Engineer: The target is a phage tail assembly protein from Gammaproteobacteria, and the binder is an antibody Fv. Residues are numbered sequentially along each chain.
Target sequence: MSSIEVELQHPISIDGAQVKILRLRRPKVRDMLGVEQGARSDAEKEIQLFANLCEVTPEQLLDLDMADYAKLQKAYQDFLS
Starting VH and VL: VH: EVKLLESGPGLVQPSQTLSLTCTVSGFSLDEYNVSWVRQPPGKGLEWIAAITPAGDKNYNSALKSRLSINRDTSKSQVFLKMNSLQTEDTAIYFCTRFRQKEKLDYWGPGTMVTVSS VL: DIQMTQSPPSLSASLGDKVTITCQASQDIRKYLAWYQQKPGKAPRQLIRYTSKLALGTPSRFSGSGSGRDFSFSISNVASEDIASYYCLQYKNPPTFGAGTKLEIK

Folding the sequences together gives this model.
Amino acid sequence: MSSIEVELQHPISIDGAQVKILRLRRPKVRDMLGVEQGARSDAEKEIQLFANLCEVTPEQLLDLDMADYAKLQKAYQDFLS
Amino acid sequence: EVKLLESGPGLVQPSQTLSLTCTVSGFSLDEYNVSWVRQPPGKGLEWIAAITPAGDKNYNSALKSRLSINRDTSKSQVFLKMNSLQTEDTAIYFCTRFRQKEKLDYWGPGTMVTVSS
Amino acid sequence: DIQMTQSPPSLSASLGDKVTITCQASQDIRKYLAWYQQKPGKAPRQLIRYTSKLALGTPSRFSGSGSGRDFSFSISNVASEDIASYYCLQYKNPPTFGAGTKLEIK
Repeated sequence: MSSIEVELQHPISIDGAQVKILRLRRPKVRDMLGVEQGARSDAEKEIQLFANLCEVTPEQLLDLDMADYAKLQKAYQDFLS
Repeated sequence: EVKLLESGPGLVQPSQTLSLTCTVSGFSLDEYNVSWVRQPPGKGLEWIAAITPAGDKNYNSALKSRLSINRDTSKSQVFLKMNSLQTEDTAIYFCTRFRQKEKLDYWGPGTMVTVSS
Repeated sequence: DIQMTQSPPSLSASLGDKVTITCQASQDIRKYLAWYQQKPGKAPRQLIRYTSKLALGTPSRFSGSGSGRDFSFSISNVASEDIASYYCLQYKNPPTFGAGTKLEIK
């Protein structure tokens, strides 16, 4: 499975469109390397990682409802198992 | 190389339905939003519709009752339909791709649509 | 929907001037604002996104600032190639353009 679709209970705007579904691609080691290179908190690293995996910016993910962010966390964990 | 190209009827009559096609190359519709923007002659830009990688559809609120956006990802095409055309719908219609994460946007050259009796 | 009030509608400048164009949003759009340049007979091109981030190929004499509802776009050292119409676009949802500013050189 190359990506997981995450349906948002509270849609957000991405690039000028209201988005009801975010796609989280399968993480690779290179994705972790990209977020480990910086003076970032653990929360900021996770947000940057998910932004890269969803092909959006961290600023755009900050608009998510926390319940929807938790869905991204679950989708990420599902890839790790 | 990323490209977008609009095609349409050129001249249409009032009350008829406009059908426009945006053919894209160099990227997948599964990865990028594609939007339609129009510009009446001598006037400003008006965003009208978009379709997302997941197939979510978004419309200009004032035009929503007359608009339908669809796509065929296997043909790399995005379609726009507008019902009940009036002369005020005369404009150049552009399709465009924008992603905040990326440093460069892309536009087609536009296609002129004239709504006249 | 979010309305964008763009000022001025037209602007006349001498070469080398600094010019400023403003856009005011009817609602908070945080920083979801872009600036476009359009030359006659051409498609628009984005100069700036996310209020202040320059697009590829945008000269550094172009700048943007603001947040929330009040935004500015400036051109330092105006050159003849800057003759164009300029539009702001809020892209929080649904996107709306400002009415545009036509820049002319004296």
What does the site look like?

Analyst: It joins a target strand region, roughly Ser13 to Arg23, to a loop and helix running from Asn52 to Asp63. It is polar and charged: target Asp15, Glu55, Glu59 and Asp63 are acidic, while Lys20 and Arg23 are basic. VH covers the strands and reaches target Glu55 with Lys101; VL sits over target Glu59 and Asp63. All of this is computed: the structures are predicted, and every gain or loss is judged from those models, not measured.

Engineer: Round one pairs N58T in VH CDR-H2 with Y32F in VL CDR-L1. What happens?

Analyst: Predicted binding is improved, so both mutations are carried forward. VH Asn58 hydrogen-bonds through its side chain to the backbone of target Gln18 and also touches target Ala17; Thr58 keeps the hydrogen bond but loses Ala17. VL Tyr32 hydrogen-bonds to target Asp63 and the Glu59 backbone. Phe32 gives up both and rests against target Gln60, while VL Arg30 picks up the Glu59 backbone. Perhaps the ring matters more here than its hydroxyl, but the two mutations aren't separated.

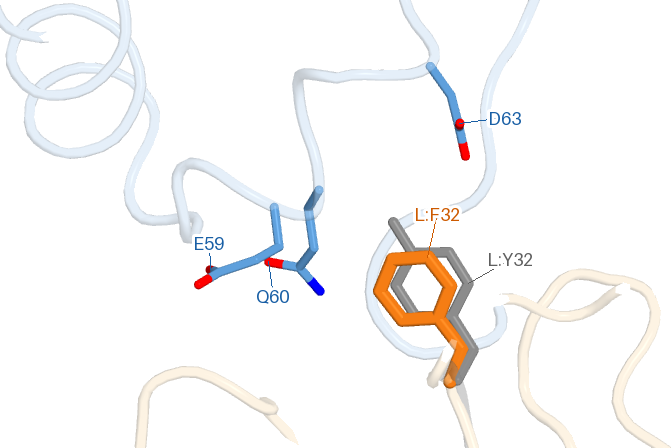
Y32F in VL, with the old side chain gray, the new one orange, and target Glu59, Gln60 and Asp63 blue. Throughout, dashed lines are the polar contacts of just the one model drawn; the text follows the consensus of the predictions, so the two can differ.

Engineer: Next, A50K in CDR-H2 and R99I in CDR-H3, both in VH?

Analyst: The modelled interface deteriorates badly, and neither is kept. VH Ala50 only grazes target Ala17, whereas VH Arg99 lies against target Asp15. The variant can't be placed reliably, so its new contacts are unreadable. A likely factor is that isoleucine removes a positive charge beside an acidic residue, though A50K may be just as much to blame.

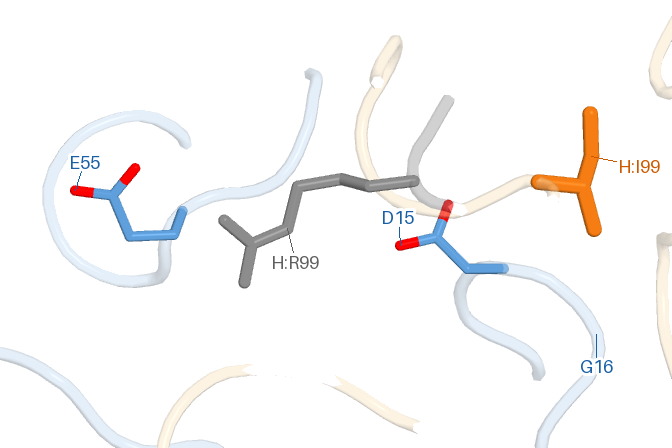
R99I in VH, laid onto the earlier design's pose, near target Asp15, Gly16 and Glu55.

Engineer: What about D56Q in VH CDR-H2 with R30H in VL CDR-L1?

Analyst: Together they are predicted to destabilize the complex, so the best design so far stands. VH Gln56 preserves all of Asp56's contacts: it touches target Val19 and Lys20 and hydrogen-bonds to the backbones of Lys20 and Ile21. VL Arg30 is different. It has a salt bridge to target Asp63 and a hydrogen bond to the Glu59 backbone, and His30 holds neither steadily. The visible loss is on the VL side, but swapping an acid for a neutral side chain beside target Lys20 may also cost something.

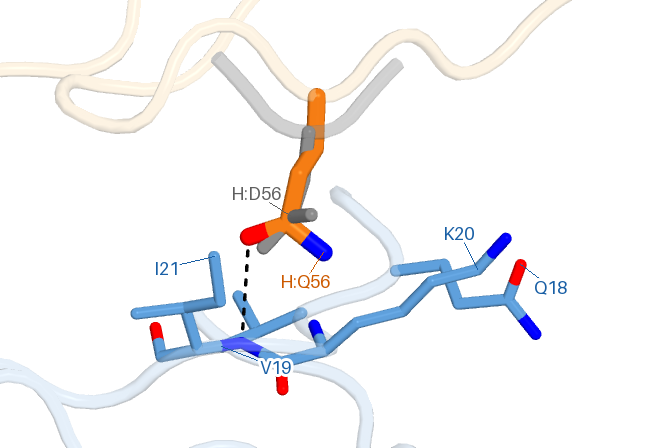
D56Q in VH, with target Gln18, Val19, Lys20 and Ile21.

Engineer: T58R in VH CDR-H2 and Y50Q in VL CDR-L2?

Analyst: Predicted binding is sharply reduced, and both are dropped. VH Thr58 is a small side chain bonded to the target Gln18 backbone; VL Tyr50 lies against target Glu59. No trustworthy placement exists for either replacement. Arginine is much bulkier than threonine, and glutamine lacks tyrosine's ring, so either could plausibly contribute.

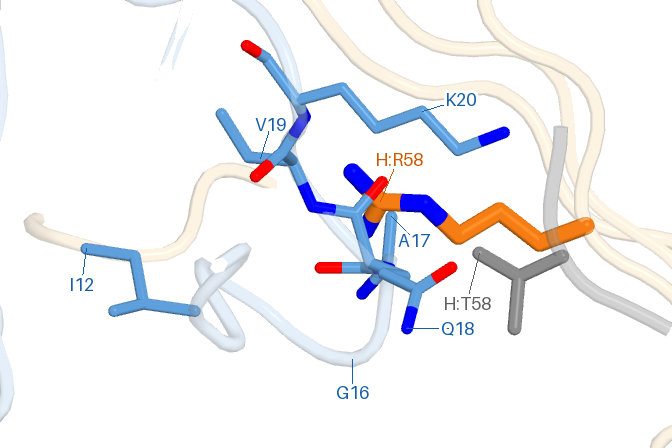
T58R in VH, laid onto the earlier design's pose, with target Ile12, Gly16, Ala17, Gln18, Val19 and Lys20.

Engineer: The same two positions again, now T58E in VH and Y50H in VL?

Analyst: Another large predicted loss, so Thr58 and Tyr50 remain. The contacts at stake are those of the previous round, and again the model gives no dependable view of the new ones. Glutamate brings both size and charge to a spot held by a small neutral residue, which may hurt. Histidine is a smaller ring than tyrosine, and its share is unknown.

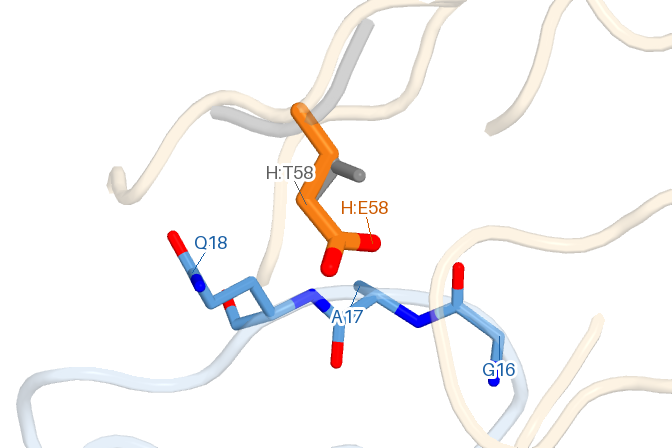
T58E in VH, laid onto the earlier design's pose, with target Gly16, Ala17 and Gln18.

Engineer: Two VL mutations now: R30K in CDR-L1 and Y91N in CDR-L3?

Analyst: The modelled interface deteriorates heavily, and the best design so far is unchanged. VL Arg30 bridges target Asp63 and the Glu59 backbone. VL Tyr91 lies against target Asp15 and hydrogen-bonds to Ser13 through its own backbone. Lysine keeps the positive charge, so charge alone doesn't explain the fall; asparagine's much smaller side chain may, but the pair can't be untangled.

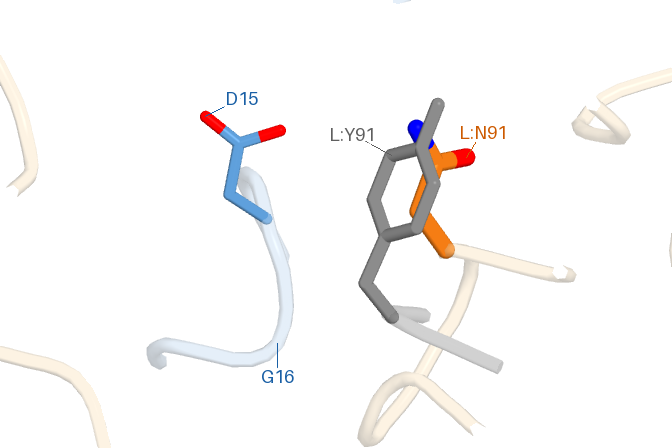
Y91N in VL, with target Asp15 and Gly16.

Engineer: P53R and D56L, both in VH CDR-H2?

Analyst: These are predicted to destabilize the complex strongly, and they go no further. VH Pro53 offers a backbone hydrogen bond to target Arg23, and VH Asp56 serves target Lys20 and Ile21. With the variant poorly resolved, chemistry is the only guide: P53R puts a positive charge near target Arg23, and D56L replaces an acid with a greasy side chain beside target Lys20. Both look unfavorable.

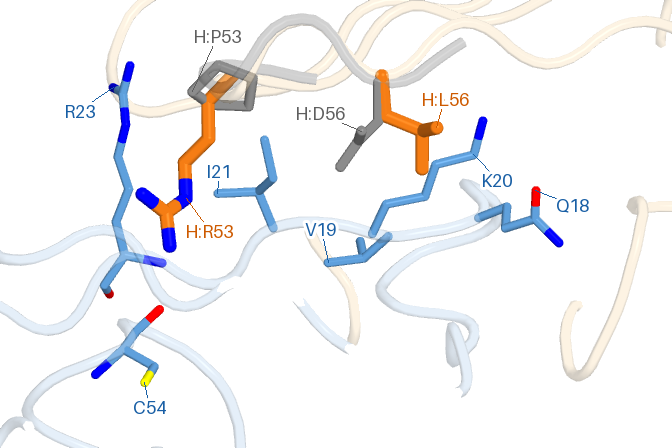
P53R and D56L in VH, laid onto the earlier design's pose, with target Gln18, Val19, Lys20, Ile21, Arg23 and Cys54.

Engineer: A54F and D56E, again in VH CDR-H2?

Analyst: Predicted binding is improved, and both join the best design so far. VH Ala54 touches only target Ile21, while Phe54 spreads over Glu5, Ile21 and Arg23. VH Glu56 retains every contact of Asp56 and its negative charge. The new contacts come from the larger, aromatic Phe54, which probably helps, though D56E was never tested alone.

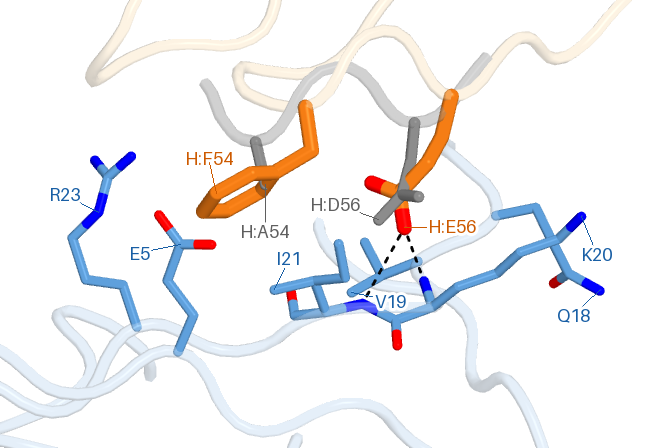
A54F and D56E in VH, with target Glu5, Gln18, Val19, Lys20, Ile21 and Arg23.

Engineer: Three in VH: N33K in CDR-H1, with T52I and T58P in CDR-H2?

Analyst: The modelled interface deteriorates severely, so all three are rejected. VH Asn33 and Thr52 make only light contact with the target strands, but Thr58 holds the Gln18 backbone through its side chain. Proline has no side-chain group to make that hydrogen bond, a probable part of the loss. The other two may add to it, and the variant's pose is too uncertain to say.

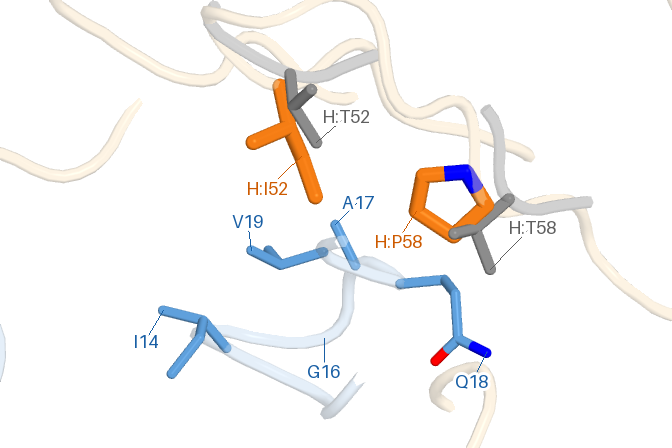
T52I and T58P in VH, laid onto the earlier design's pose, with target Ile14, Gly16, Ala17, Gln18 and Val19.

Engineer: N33Q in CDR-H1 and T58N in CDR-H2, both in VH?

Analyst: Predicted binding is essentially unchanged, and the pair isn't adopted. VH Gln33 gains a hydrogen bond to the target Asp15 backbone. Asn58 keeps the one to Gln18 and touches Ala17 again. Against that, VH Glu56 loses its hydrogen bond to the Ile21 backbone, so gains and losses may offset each other.

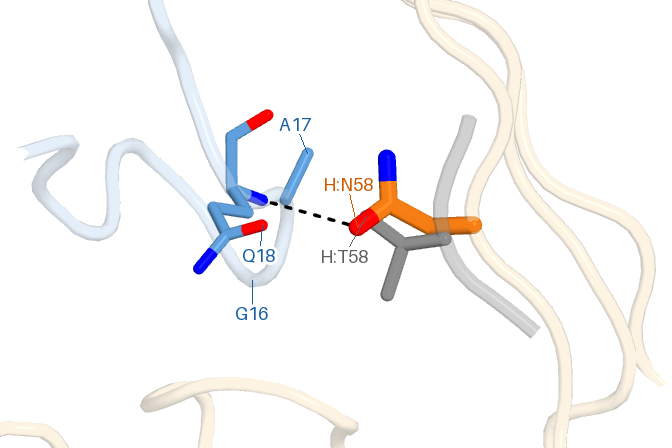
T58N in VH, with target Gly16, Ala17 and Gln18.

Engineer: E31K in CDR-H1 with F54L in CDR-H2, in VH?

Analyst: Predicted binding is reduced, and Phe54 stays. VH Leu54 still reaches target Glu5, Ile21 and Arg23, but without an aromatic ring, which may matter. VH Lys31 comes only faintly near target Glu55, where Glu31 had no steady contact. VH Arg99 even gains a salt bridge to Glu55, while Glu56 loses the Ile21 backbone. The contacts alone don't settle the cause.

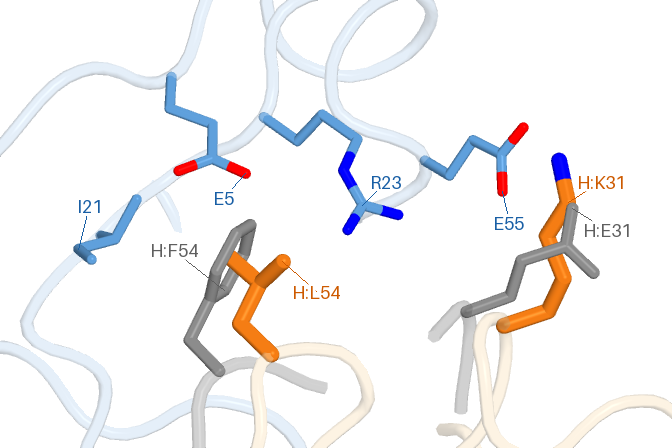
E31K and F54L in VH, with target Glu5, Ile21, Arg23 and Glu55.

Engineer: N33I, F54Y and E56V, all in VH?

Analyst: A large predicted loss; none is retained. Tyr54 keeps an aromatic ring, so it is not the obvious suspect. Valine at 56 removes the negative charge beside target Lys20 and can't make Glu56's side-chain hydrogen bonds to the Lys20 and Ile21 backbones. That is a reasonable partial explanation, but N33I also puts a greasy side chain in a polar spot, and the model is unclear.

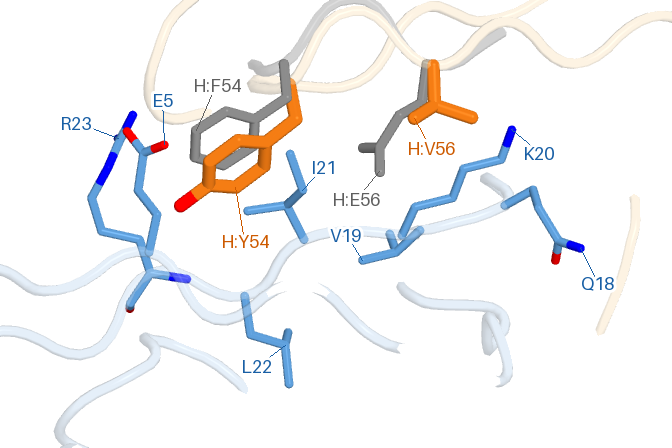
F54Y and E56V in VH, laid onto the earlier design's pose, with target Glu5, Gln18, Val19, Lys20, Ile21, Leu22 and Arg23.

Engineer: F54L in VH, together with F32L and Y91R in VL?

Analyst: The modelled interface deteriorates greatly, and the best design so far holds. VH Leu54 loses target Glu5. VL Leu32 no longer has the steady contact with target Gln60 that Phe32 had. VL Arg91 gives up a backbone hydrogen bond to Gly16, and Arg30 loses the Glu59 backbone. Two aromatic rings are gone at once, a plausible cause, with Y91R as a possible accomplice.

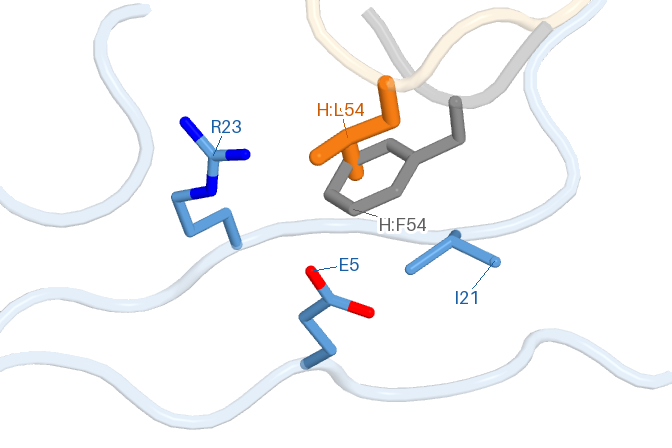
F54L in VH, with target Glu5, Ile21 and Arg23.

Engineer: N33Q in CDR-H1 and D105N in CDR-H3 of VH, with P94F in VL CDR-L3?

Analyst: Predicted binding is improved, and all three are carried forward. VH Gln33 hydrogen-bonds to the target Asp15 backbone, where Asn33 made only glancing contact; its longer side chain may explain that reach. VH residue 105 has no steady target contact before or after. VL Phe94 just brushes target Gly16, and Phe32 now also touches Glu59. Which mutation drives the gain is open.

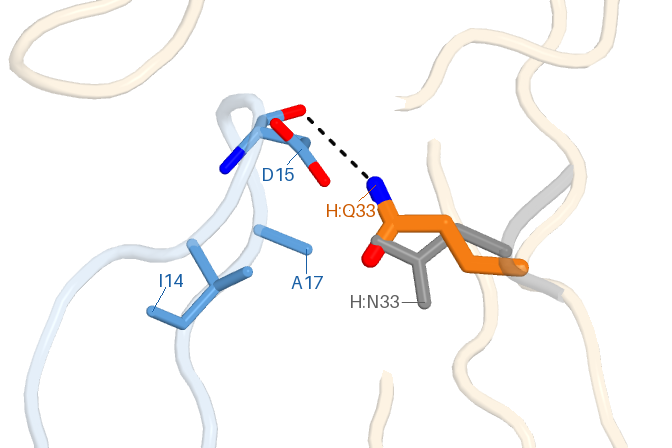
N33Q in VH, with target Ile14, Asp15 and Ala17.

Engineer: Y50W in CDR-L2 and Y91M in CDR-L3, both in VL?

Analyst: There is no real change in predicted binding, so neither is adopted. VL Trp50 still lies against target Glu59, as another large aromatic would. VL Met91 rests on target Asp15. VH Gln100 trades its contacts with target Thr57 and Gln60 for a hydrogen bond to Asp15, and VH Arg99 gains a salt bridge to Glu55. The shifts appear to balance.

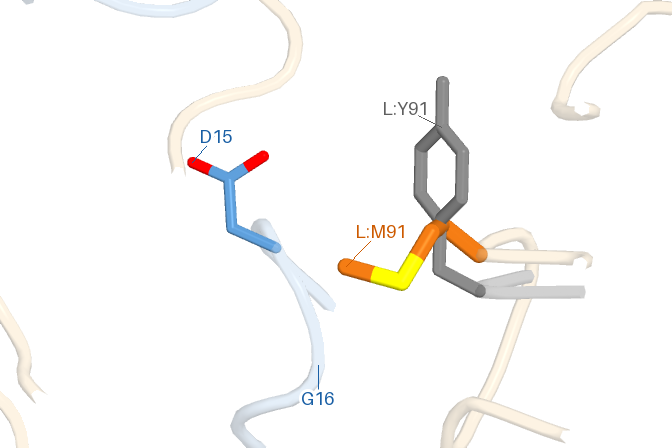
Y91M in VL, with target Asp15 and Gly16.

Engineer: Which design finishes on top?

Analyst: The one with N33Q, A54F, D56E, N58T and D105N in VH, and Y32F and P94F in VL. Its modelled interface is far better than the starting one, and its predicted pose is confident. Whether it binds in reality is unknown.
Final VH and VL: VH: EVKLLESGPGLVQPSQTLSLTCTVSGFSLDEYQVSWVRQPPGKGLEWIAAITPFGEKTYNSALKSRLSINRDTSKSQVFLKMNSLQTEDTAIYFCTRFRQKEKLNYWGPGTMVTVSS VL: DIQMTQSPPSLSASLGDKVTITCQASQDIRKFLAWYQQKPGKAPRQLIRYTSKLALGTPSRFSGSGSGRDFSFSISNVASEDIASYYCLQYKNFPTFGAGTKLEIK

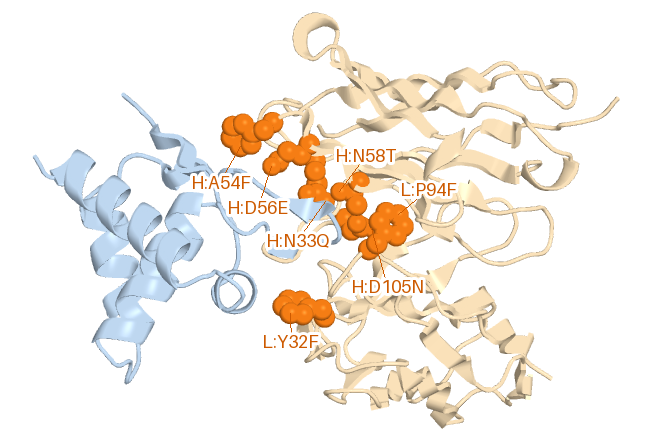
The whole final complex, with the target pale blue, the binder pale orange, and side chains that differ from the start as orange spheres.

Engineer: What does this target want from a binder?

Analyst: In VH, the predictions favor a small polar residue at 58, threonine or asparagine, bonded to the target Gln18 backbone; arginine, glutamate and proline all appear in heavy losses. Position 56 favors an acid beside target Lys20: leucine and valine fall in bad rounds, and glutamine in a milder one. Position 54 favors phenylalanine over target Glu5, Ile21 and Arg23; both rounds with leucine lose, and tyrosine is unresolved. Glutamine suits 33, while lysine and isoleucine there accompany large losses.

In VL, keep Arg30 for target Asp63 and Glu59, since histidine and even lysine come with losses. Keep phenylalanine at 32 and a large aromatic at 50, tyrosine or tryptophan. Position 91 tolerates methionine, but asparagine and arginine appear in poor rounds.

Avoid adding positive charge near target Arg23, or stripping it from VH Arg99 near Asp15. Nearly every mutation came with others, so these are leanings of the predictions, not isolated effects.